# A helical minibinder against an EthD domain protein

The target is an EthD domain-containing protein from the fungal order Xylariales, and the sequence used may be a single domain of it.

Target sequence: MSSKQVIVNILYPKEAASNFDMEYYIKTHMPLVQKIWGPLGLKSWTVGTVNPESGFHVQAFLVWDSLDAFEKAPADEIFGDIKNFTNATPVRWVGQLYGHSAISS

Starting binder, 87 residues: SRLEIAEEAIRQILRENKRVYRKLGVSSDIAEDWLQFAYLVFQVRLQEEGGEGVSDEEFRRRLLAFLRAKAREHIAELRRKKREAEQ

Computed backbone of the complex, before any changes:
Amino acid sequence: MSSKQVIVNILYPKEAASNFDMEYYIKTHMPLVQKIWGPLGLKSWTVGTVNPESGFHVQAFLVWDSLDAFEKAPADEIFGDIKNFTNATPVRWVGQLYGHSAISS
Amino acid sequence: SRLEIAEEAIRQILRENKRVYRKLGVSSDIAEDWLQFAYLVFQVRLQEEGGEGVSDEEFRRRLLAFLRAKAREHIAELRRKKREAEQ
Repeated sequence: MSSKQVIVNILYPKEAASNFDMEYYIKTHMPLVQKIWGPLGLKSWTVGTVNPESGFHVQAFLVWDSLDAFEKAPADEIFGDIKNFTNATPVRWVGQLYGHSAISS
Repeated sequence: SRLEIAEEAIRQILRENKRVYRKLGVSSDIAEDWLQFAYLVFQVRLQEEGGEGVSDEEFRRRLLAFLRAKAREHIAELRRKKREAEQ
């Protein structure tokens, strides 16, 4: 089996919602992520809200070329930026990508 | 639960390396973020090996070994960068 693409989900707990800076996250943090990780195997990112009944209020959905690319990517600058938009520790999940489509009109 | 085992394992590896990370100027939050990313890698590889059925004790043993190795690698890279900056 060739290396599959992986999906990394970043989830922010609902208890920290009042202190989450969405404008900074979208306008500064995610562009930093794209700058550093885009050349290294990150293929897309998507950010949205999520129903608080889930236990979370924000989700990020990152598609990577491979688990190996994800493992090797430097992250210290990206991790060091988290304090600028939240005081929460994000919850992180991972899975293998089985299908994707981008549908345009 | 496997989540509780993972959280305890990460805390253990942070404790084992606390002084080294502090000397290298890495906050405990950043070190924890690295170990959480390492745990994601561990999960995919365990799944690929068909290892979801191992005992909780074996899961903990394998996870601790993996996280120790990843912390060692991270620290080695930080030391290399620090030495290069001092030239």

The site combines helix and strand. The target's helices supply hydrophobic W37, L67, F70 and F79 and acidic D68, E71 and D76, while its strand residues include R92, V94 and Q96. The binder lays its second helix across this surface and adds contacts from its third.

All structures here are computed, and the effect of each edit is inferred from a model's assessment of the interface, not measured. Each design is made from the running best and compared with it, and its edits carry forward only if it takes that place.

## The aromatic patch and its neighbors

The first design makes the edit F37Q, replacing a binder ring that rests against the target's W37, F70, F79 and R92. The variant is predicted to bind far worse. Glutamine retains only the target's F70 and F79, and neighboring contacts with R92 and F70 lapse. In these surroundings, the ring probably helps seat the helix.

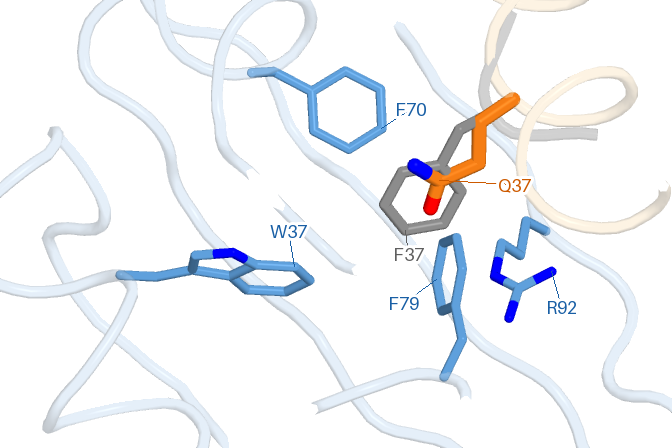
F37Q beside the target's W37, F70, F79 and R92, with the old side chain gray, the new one orange and target residues blue. The close-ups each come from a single predicted structure, whose polar contacts are dashed; the description keeps to bonds found in a majority of the models.

The next design combines D33Q, Q36M and L40G. Binder D33 touches the target's F79 and forms a salt bridge with R92, Q36 hydrogen-bonds to R92, and L40 covers F70, R92, W93 and V94. Together the edits greatly weaken the predicted interaction. Q33 trades the salt bridge for a hydrogen bond, M36 turns to the target's T89 and V91, and G40 only grazes V94. Loosening three holds on R92 at once may be the cost.

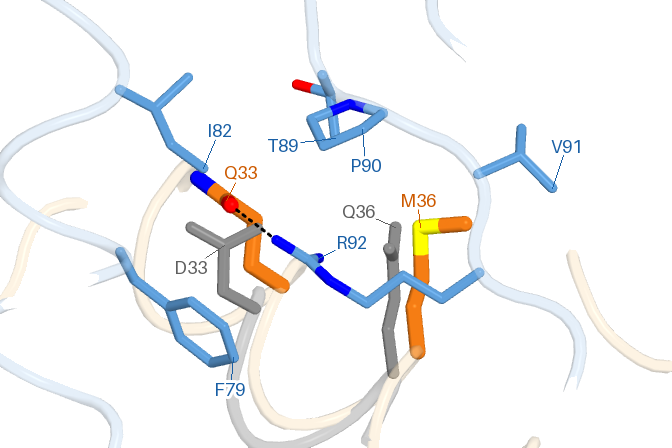
D33Q and Q36M near the target's F79, T89, V91 and R92.

A38M lengthens a binder alanine that has no steady contact with the target. With this edit, the modelled association seems to improve, and the design becomes the running best. M38 lies against the target's E71, and binder I30 and H74 now pack against D76, although W34 loses its contact and hydrogen bond there. The flexible methionine plausibly fills space that alanine cannot reach.

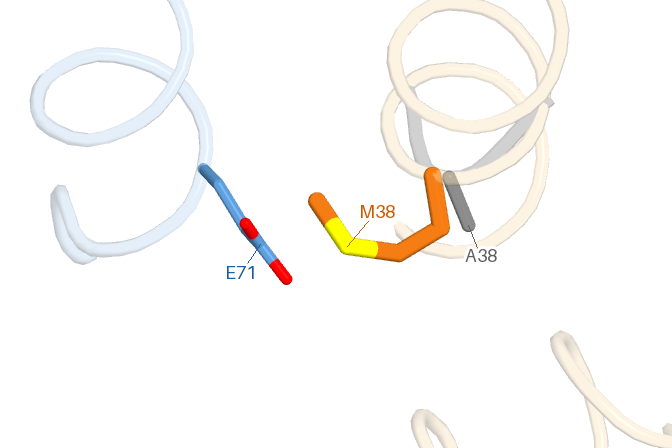
A38M beside the target's E71.

## The strand and the acidic helix

L40G now comes alone, removing the binder leucine from the target's F70, R92, W93 and V94. The variant is predicted to bind about as well and is not kept. Glycine hardly reaches V94, but binder V44 gains the target's G95. A closer approach to the strand may offset the lost packing; a well-connected residue can evidently be dispensable.

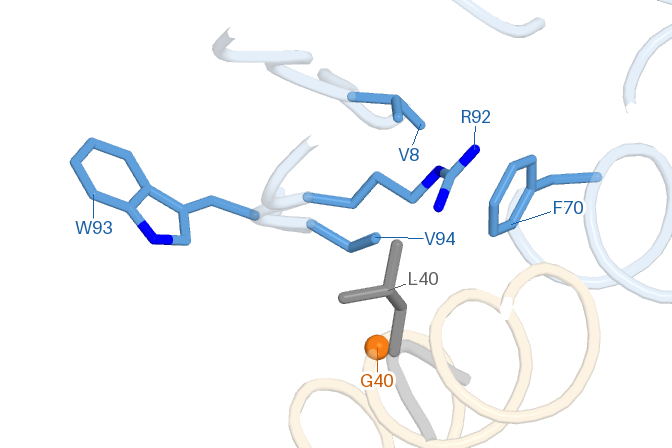
L40G facing the target's F70, R92, W93 and V94.

V41W, V44S and R45Q alter the binder residues around the target's L67. V41 also touches F70 and E71, V44 reaches V94 and Q96, and R45 forms salt bridges with D68 and E71. This set severely weakens the predicted interaction. The model cannot place the binder reliably, so the new contacts are unknown. Added bulk, lost hydrophobic surface and lost charge could each contribute.

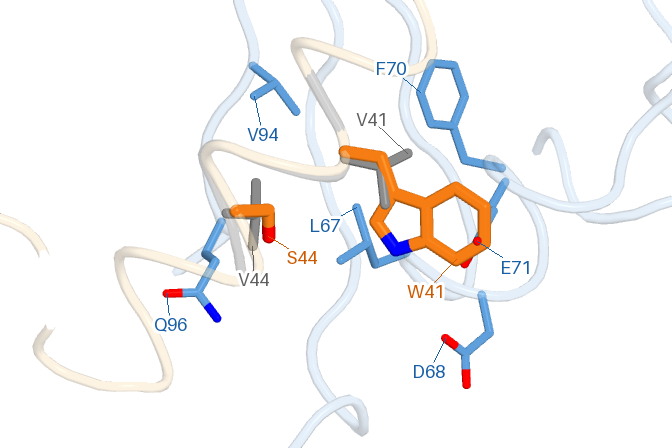
V44S and V41W, laid onto the earlier design's pose, near the target's L67, F70, E71 and V94.

L40M and R45K are conservative swaps of the binder leucine over the strand and the arginine bridging the target's D68 and E71. With them, the predicted association seems to deteriorate sharply. M40 keeps the strand but loses the target's F70, and K45 keeps L67 and E71 but loses D68. Lysine's single amino group may span the acids less well than arginine's broad tip, though neither edit is isolated.

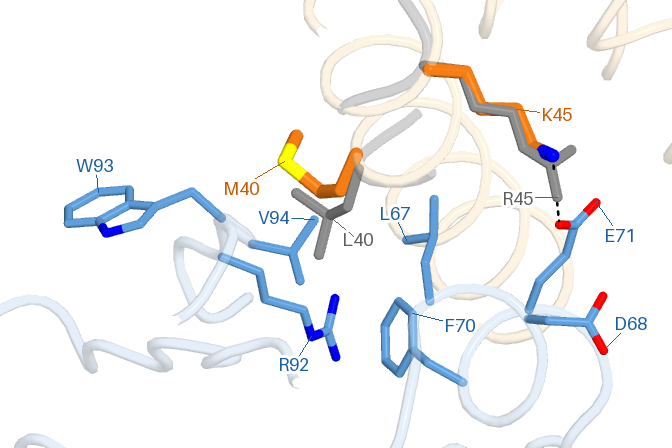
L40M and R45K with the target's D68, F70, E71, R92 and V94.

## The edges of the interface

I30V shortens a binder residue touching the target's D76, F79 and G80, while D33E lengthens the acid paired with R92. The variant is predicted to bind worse. V30 loses G80; E33 keeps the salt bridge and reaches I82, but binder Q36 loses its hydrogen bond to R92. The longer acid may disturb the arrangement around that arginine.

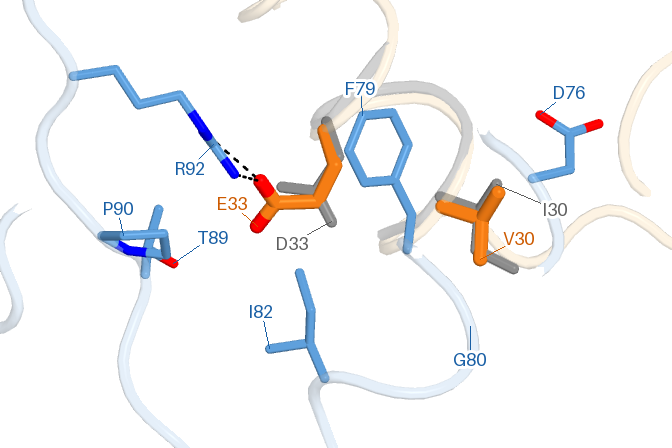
D33E and I30V near the target's D76, F79, G80, I82 and R92.

K81I replaces a lysine on the binder's third helix that only brushes the target's P74. It leaves the predicted interaction essentially alone and is not kept. Isoleucine finds no steady partner, which suggests that the position lies outside the working interface.

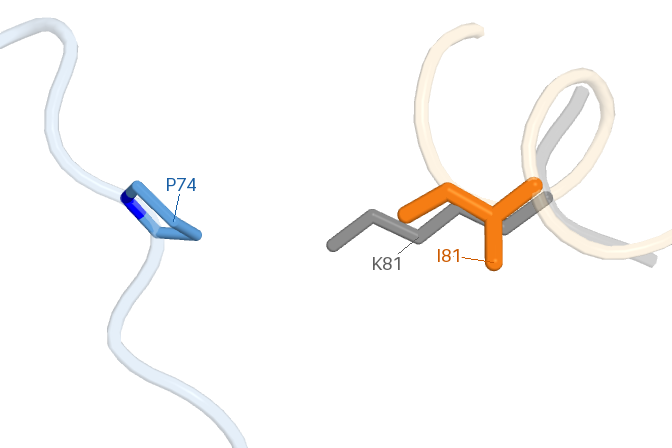
K81I near the target's P74.

M38L and E48D change the binder methionine resting on the target's E71 and the glutamate hydrogen-bonded to Q96. With this pair, the modelled association seems to deteriorate greatly. D48 keeps its hydrogen bond, but L38 scarcely reaches E71, and contacts with the target's W37, F70 and R92 disappear elsewhere. Either shorter side chain may shift the helix.

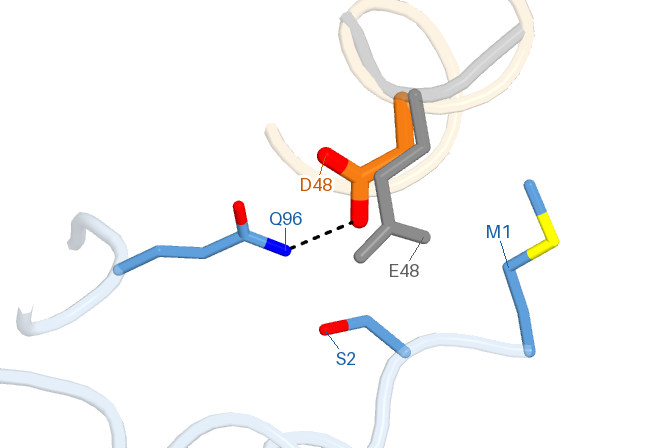
E48D near the target's S2 and Q96.

## Around the target's F79, R92 and E71

I30V, D33N and F37Q change three binder residues that touch the target's F79; D33 also pairs with R92, and F37 reaches W37, F70 and R92. The variant is predicted to bind better and becomes the running best. V30 retains the target's D76 and F79, N33 packs against F79 and R92 and hydrogen-bonds to the latter, and Q37 touches F70 and F79.

The contacts do not explain the gain. Both I30V and F37Q appear in earlier losing designs, so their value probably depends on their neighbors, which now include N33 and M38.

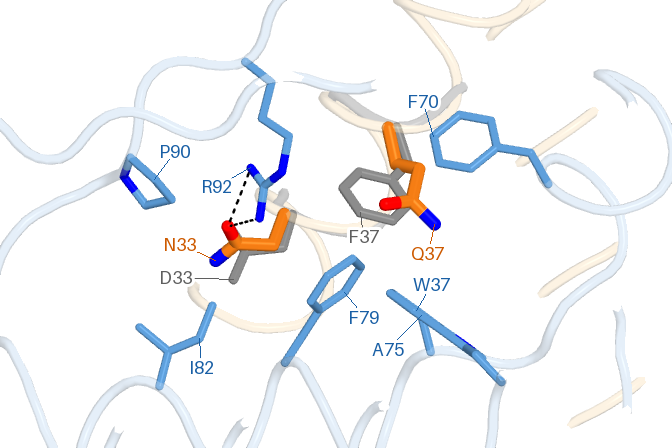
F37Q and D33N with the target's W37, F70, F79 and R92.

L40F and K70F put rings in place of the binder leucine over the strand and the lysine paired with the target's E71. They greatly weaken the predicted interaction. The ring at 40 touches R92 and W93 but loses the target's F70 and V94, and the ring at 70 has no steady contact. Despite some gains by binder W34 and Q37, crowding at the strand or the lost salt bridge may dominate.

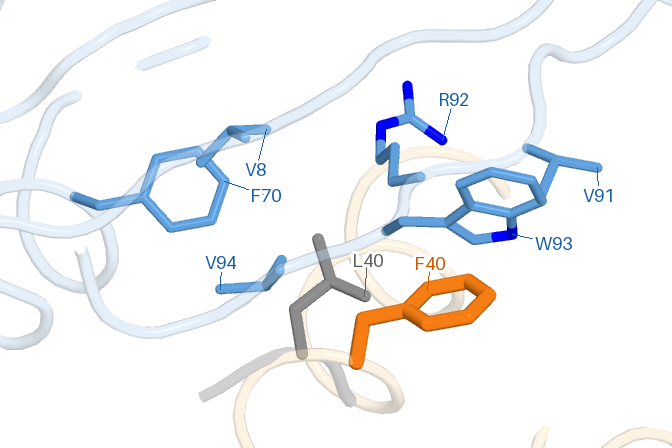
L40F against the target's F70, R92, W93 and V94.

Q37F, F66K and K70R come next. Binder Q37 touches the target's F70 and F79, F66 grazes E71, and K70 forms a salt bridge with it. With these edits, the predicted association seems to deteriorate. The restored ring regains the target's W37 and R92, and both K66 and R70 pair with E71, while binder W34 loses A75. More contacts thus give no advantage; one possibility is that F66 supports the binder's own fold.

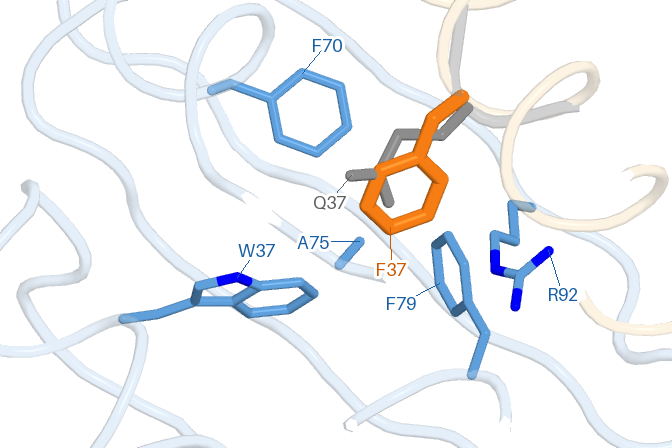
Q37F among the target's W37, F70, F79 and R92.

Q37Y, R45M and K70H replace the binder glutamine on the aromatic patch and both basic residues paired with the target's E71. The variant is predicted to bind far worse. Y37 adds the target's W37, but M45 only skims L67 and H70 offers E71 just a hydrogen bond. The lost salt bridges are a likely cause, so tyrosine cannot be judged separately.

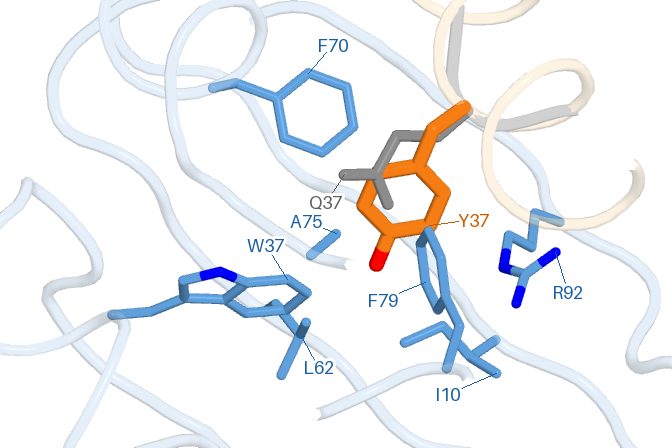
Q37Y among the target's W37, F70, F79 and R92.

N33Q, L40I and L78Q alter the binder asparagine on the target's F79 and R92, the leucine over the strand, and a leucine barely reaching D76. The three markedly weaken the predicted interaction. Q78 gains a hydrogen bond to D76, but I40 loses the target's F70 and W93. Q33 still hydrogen-bonds to R92 without packing against it, and binder Q36 loses its bond there. As with glutamate, position 33 may be too long.

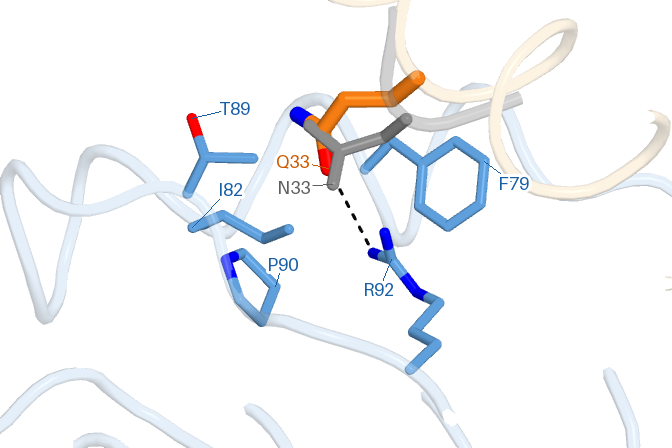
N33Q near the target's F79, I82 and R92.

## The binder's outer positions and the strand

K23R and E84A change binder residues with no steady target contact. With both, the modelled association seems to hold, and the running best stays as it is. Neither replacement finds the target, which probably explains the indifference.

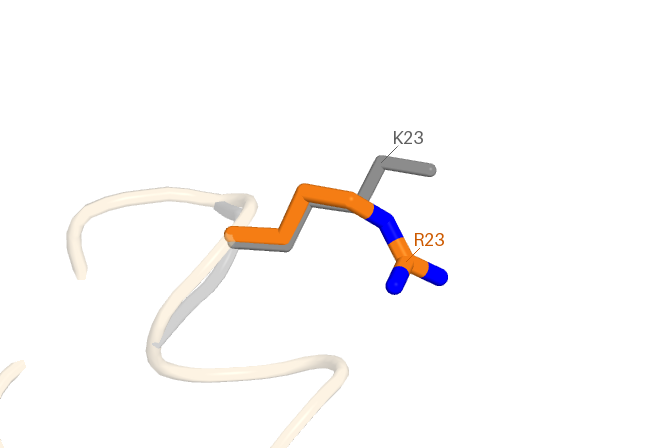
K23R, with no target residue close enough to be drawn.

L40G returns alongside G51A, stripping the binder leucine from the target's F70, R92, W93 and V94 and changing a loop glycine away from the target. The variant is predicted to bind better and becomes the running best. G40 just brushes V94, and A51 makes no steady contact, so contacts do not explain the improvement. Glycine may let the helix settle closer, or alanine may stiffen the loop; L40G alone was neutral in an earlier background.

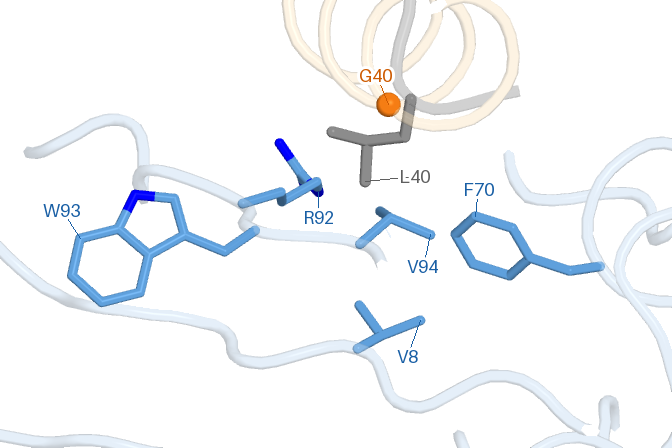
L40G opposite the target's F70, R92, W93 and V94.

## The flanks of the binding helix

Q36M and R45S replace a binder glutamine now only grazing the target's T89, P90 and R92, and the arginine touching L67 and paired with E71. They weaken the predicted interaction. M36 remains as marginal as glutamine, while S45 loses the salt bridge and most of its contact with L67. That loss probably outweighs new contacts from binder L3 and E32 to the target's V91, W93 and T89.

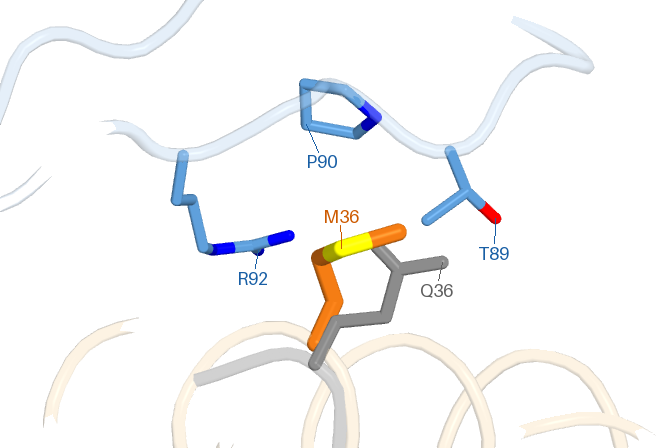
Q36M near the target's T89, P90 and R92.

V30R, W34Y and Q47N change the binder valine on the target's D76 and F79, the tryptophan on A75 and F79, and a glutamine skimming Q96. With them, the predicted association seems to deteriorate. R30 gains a salt bridge with D76 and touches G80, but Y34 loses A75 and N47 has no steady contact. An exposed ion pair may not repay the lost tryptophan packing.

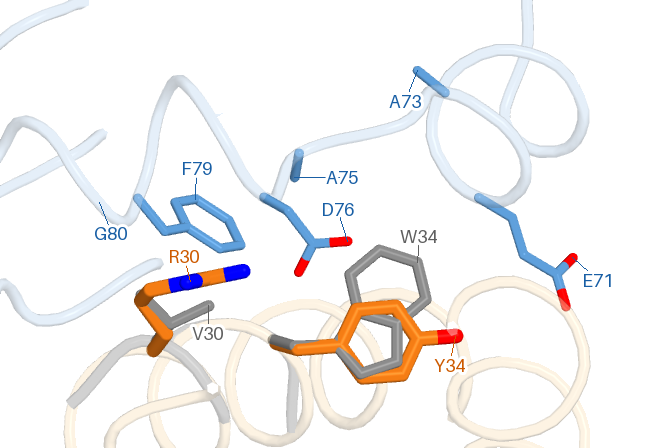
V30R and W34Y near the target's A75, D76, F79 and G80.

## What the target asks of a binder

The overall best design carries I30V, D33N, F37Q, A38M, L40G and G51A. It is predicted to bind far better than the start, with a confidently modelled interface.

Final binder: SRLEIAEEAIRQILRENKRVYRKLGVSSDVAENWLQQMYGVFQVRLQEEGAEGVSDEEFRRRLLAFLRAKAREHIAELRRKKREAEQ

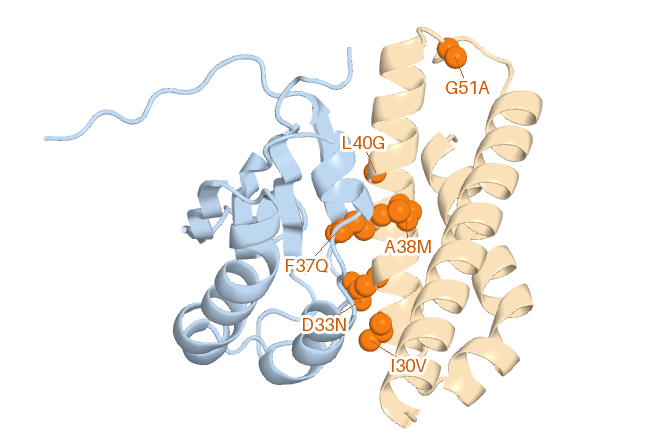
The final complex, with the target pale blue, the binder pale orange and side chains that differ from the start as orange spheres.

The predictions favor a helix that surrounds the target's F79 with binder V30, N33, W34 and Q37, and covers L67 with the compact valines at 41 and 44. Position 33 seems to suit a short polar side chain that bonds to the target's R92. Glutamine at 37 is favored in the company of V30, N33 and M38, but not as a lone edit to the start.

The target's E71 gathers packing from binder M38 and V41 and salt bridges from R45 and K70, while binder H74 hydrogen-bonds to D76. Methionine at 38 is the only gain isolated to one edit. Position 40, facing the strand, needs no side chain.

The predictions argue against replacing binder R45 or K70, lengthening position 33, or putting methionine, isoleucine or phenylalanine at 40, though all of these were tried only in combination. Overall they favor a close fit and preserved charge pairs at the target's E71 over added bulk or additional contacts.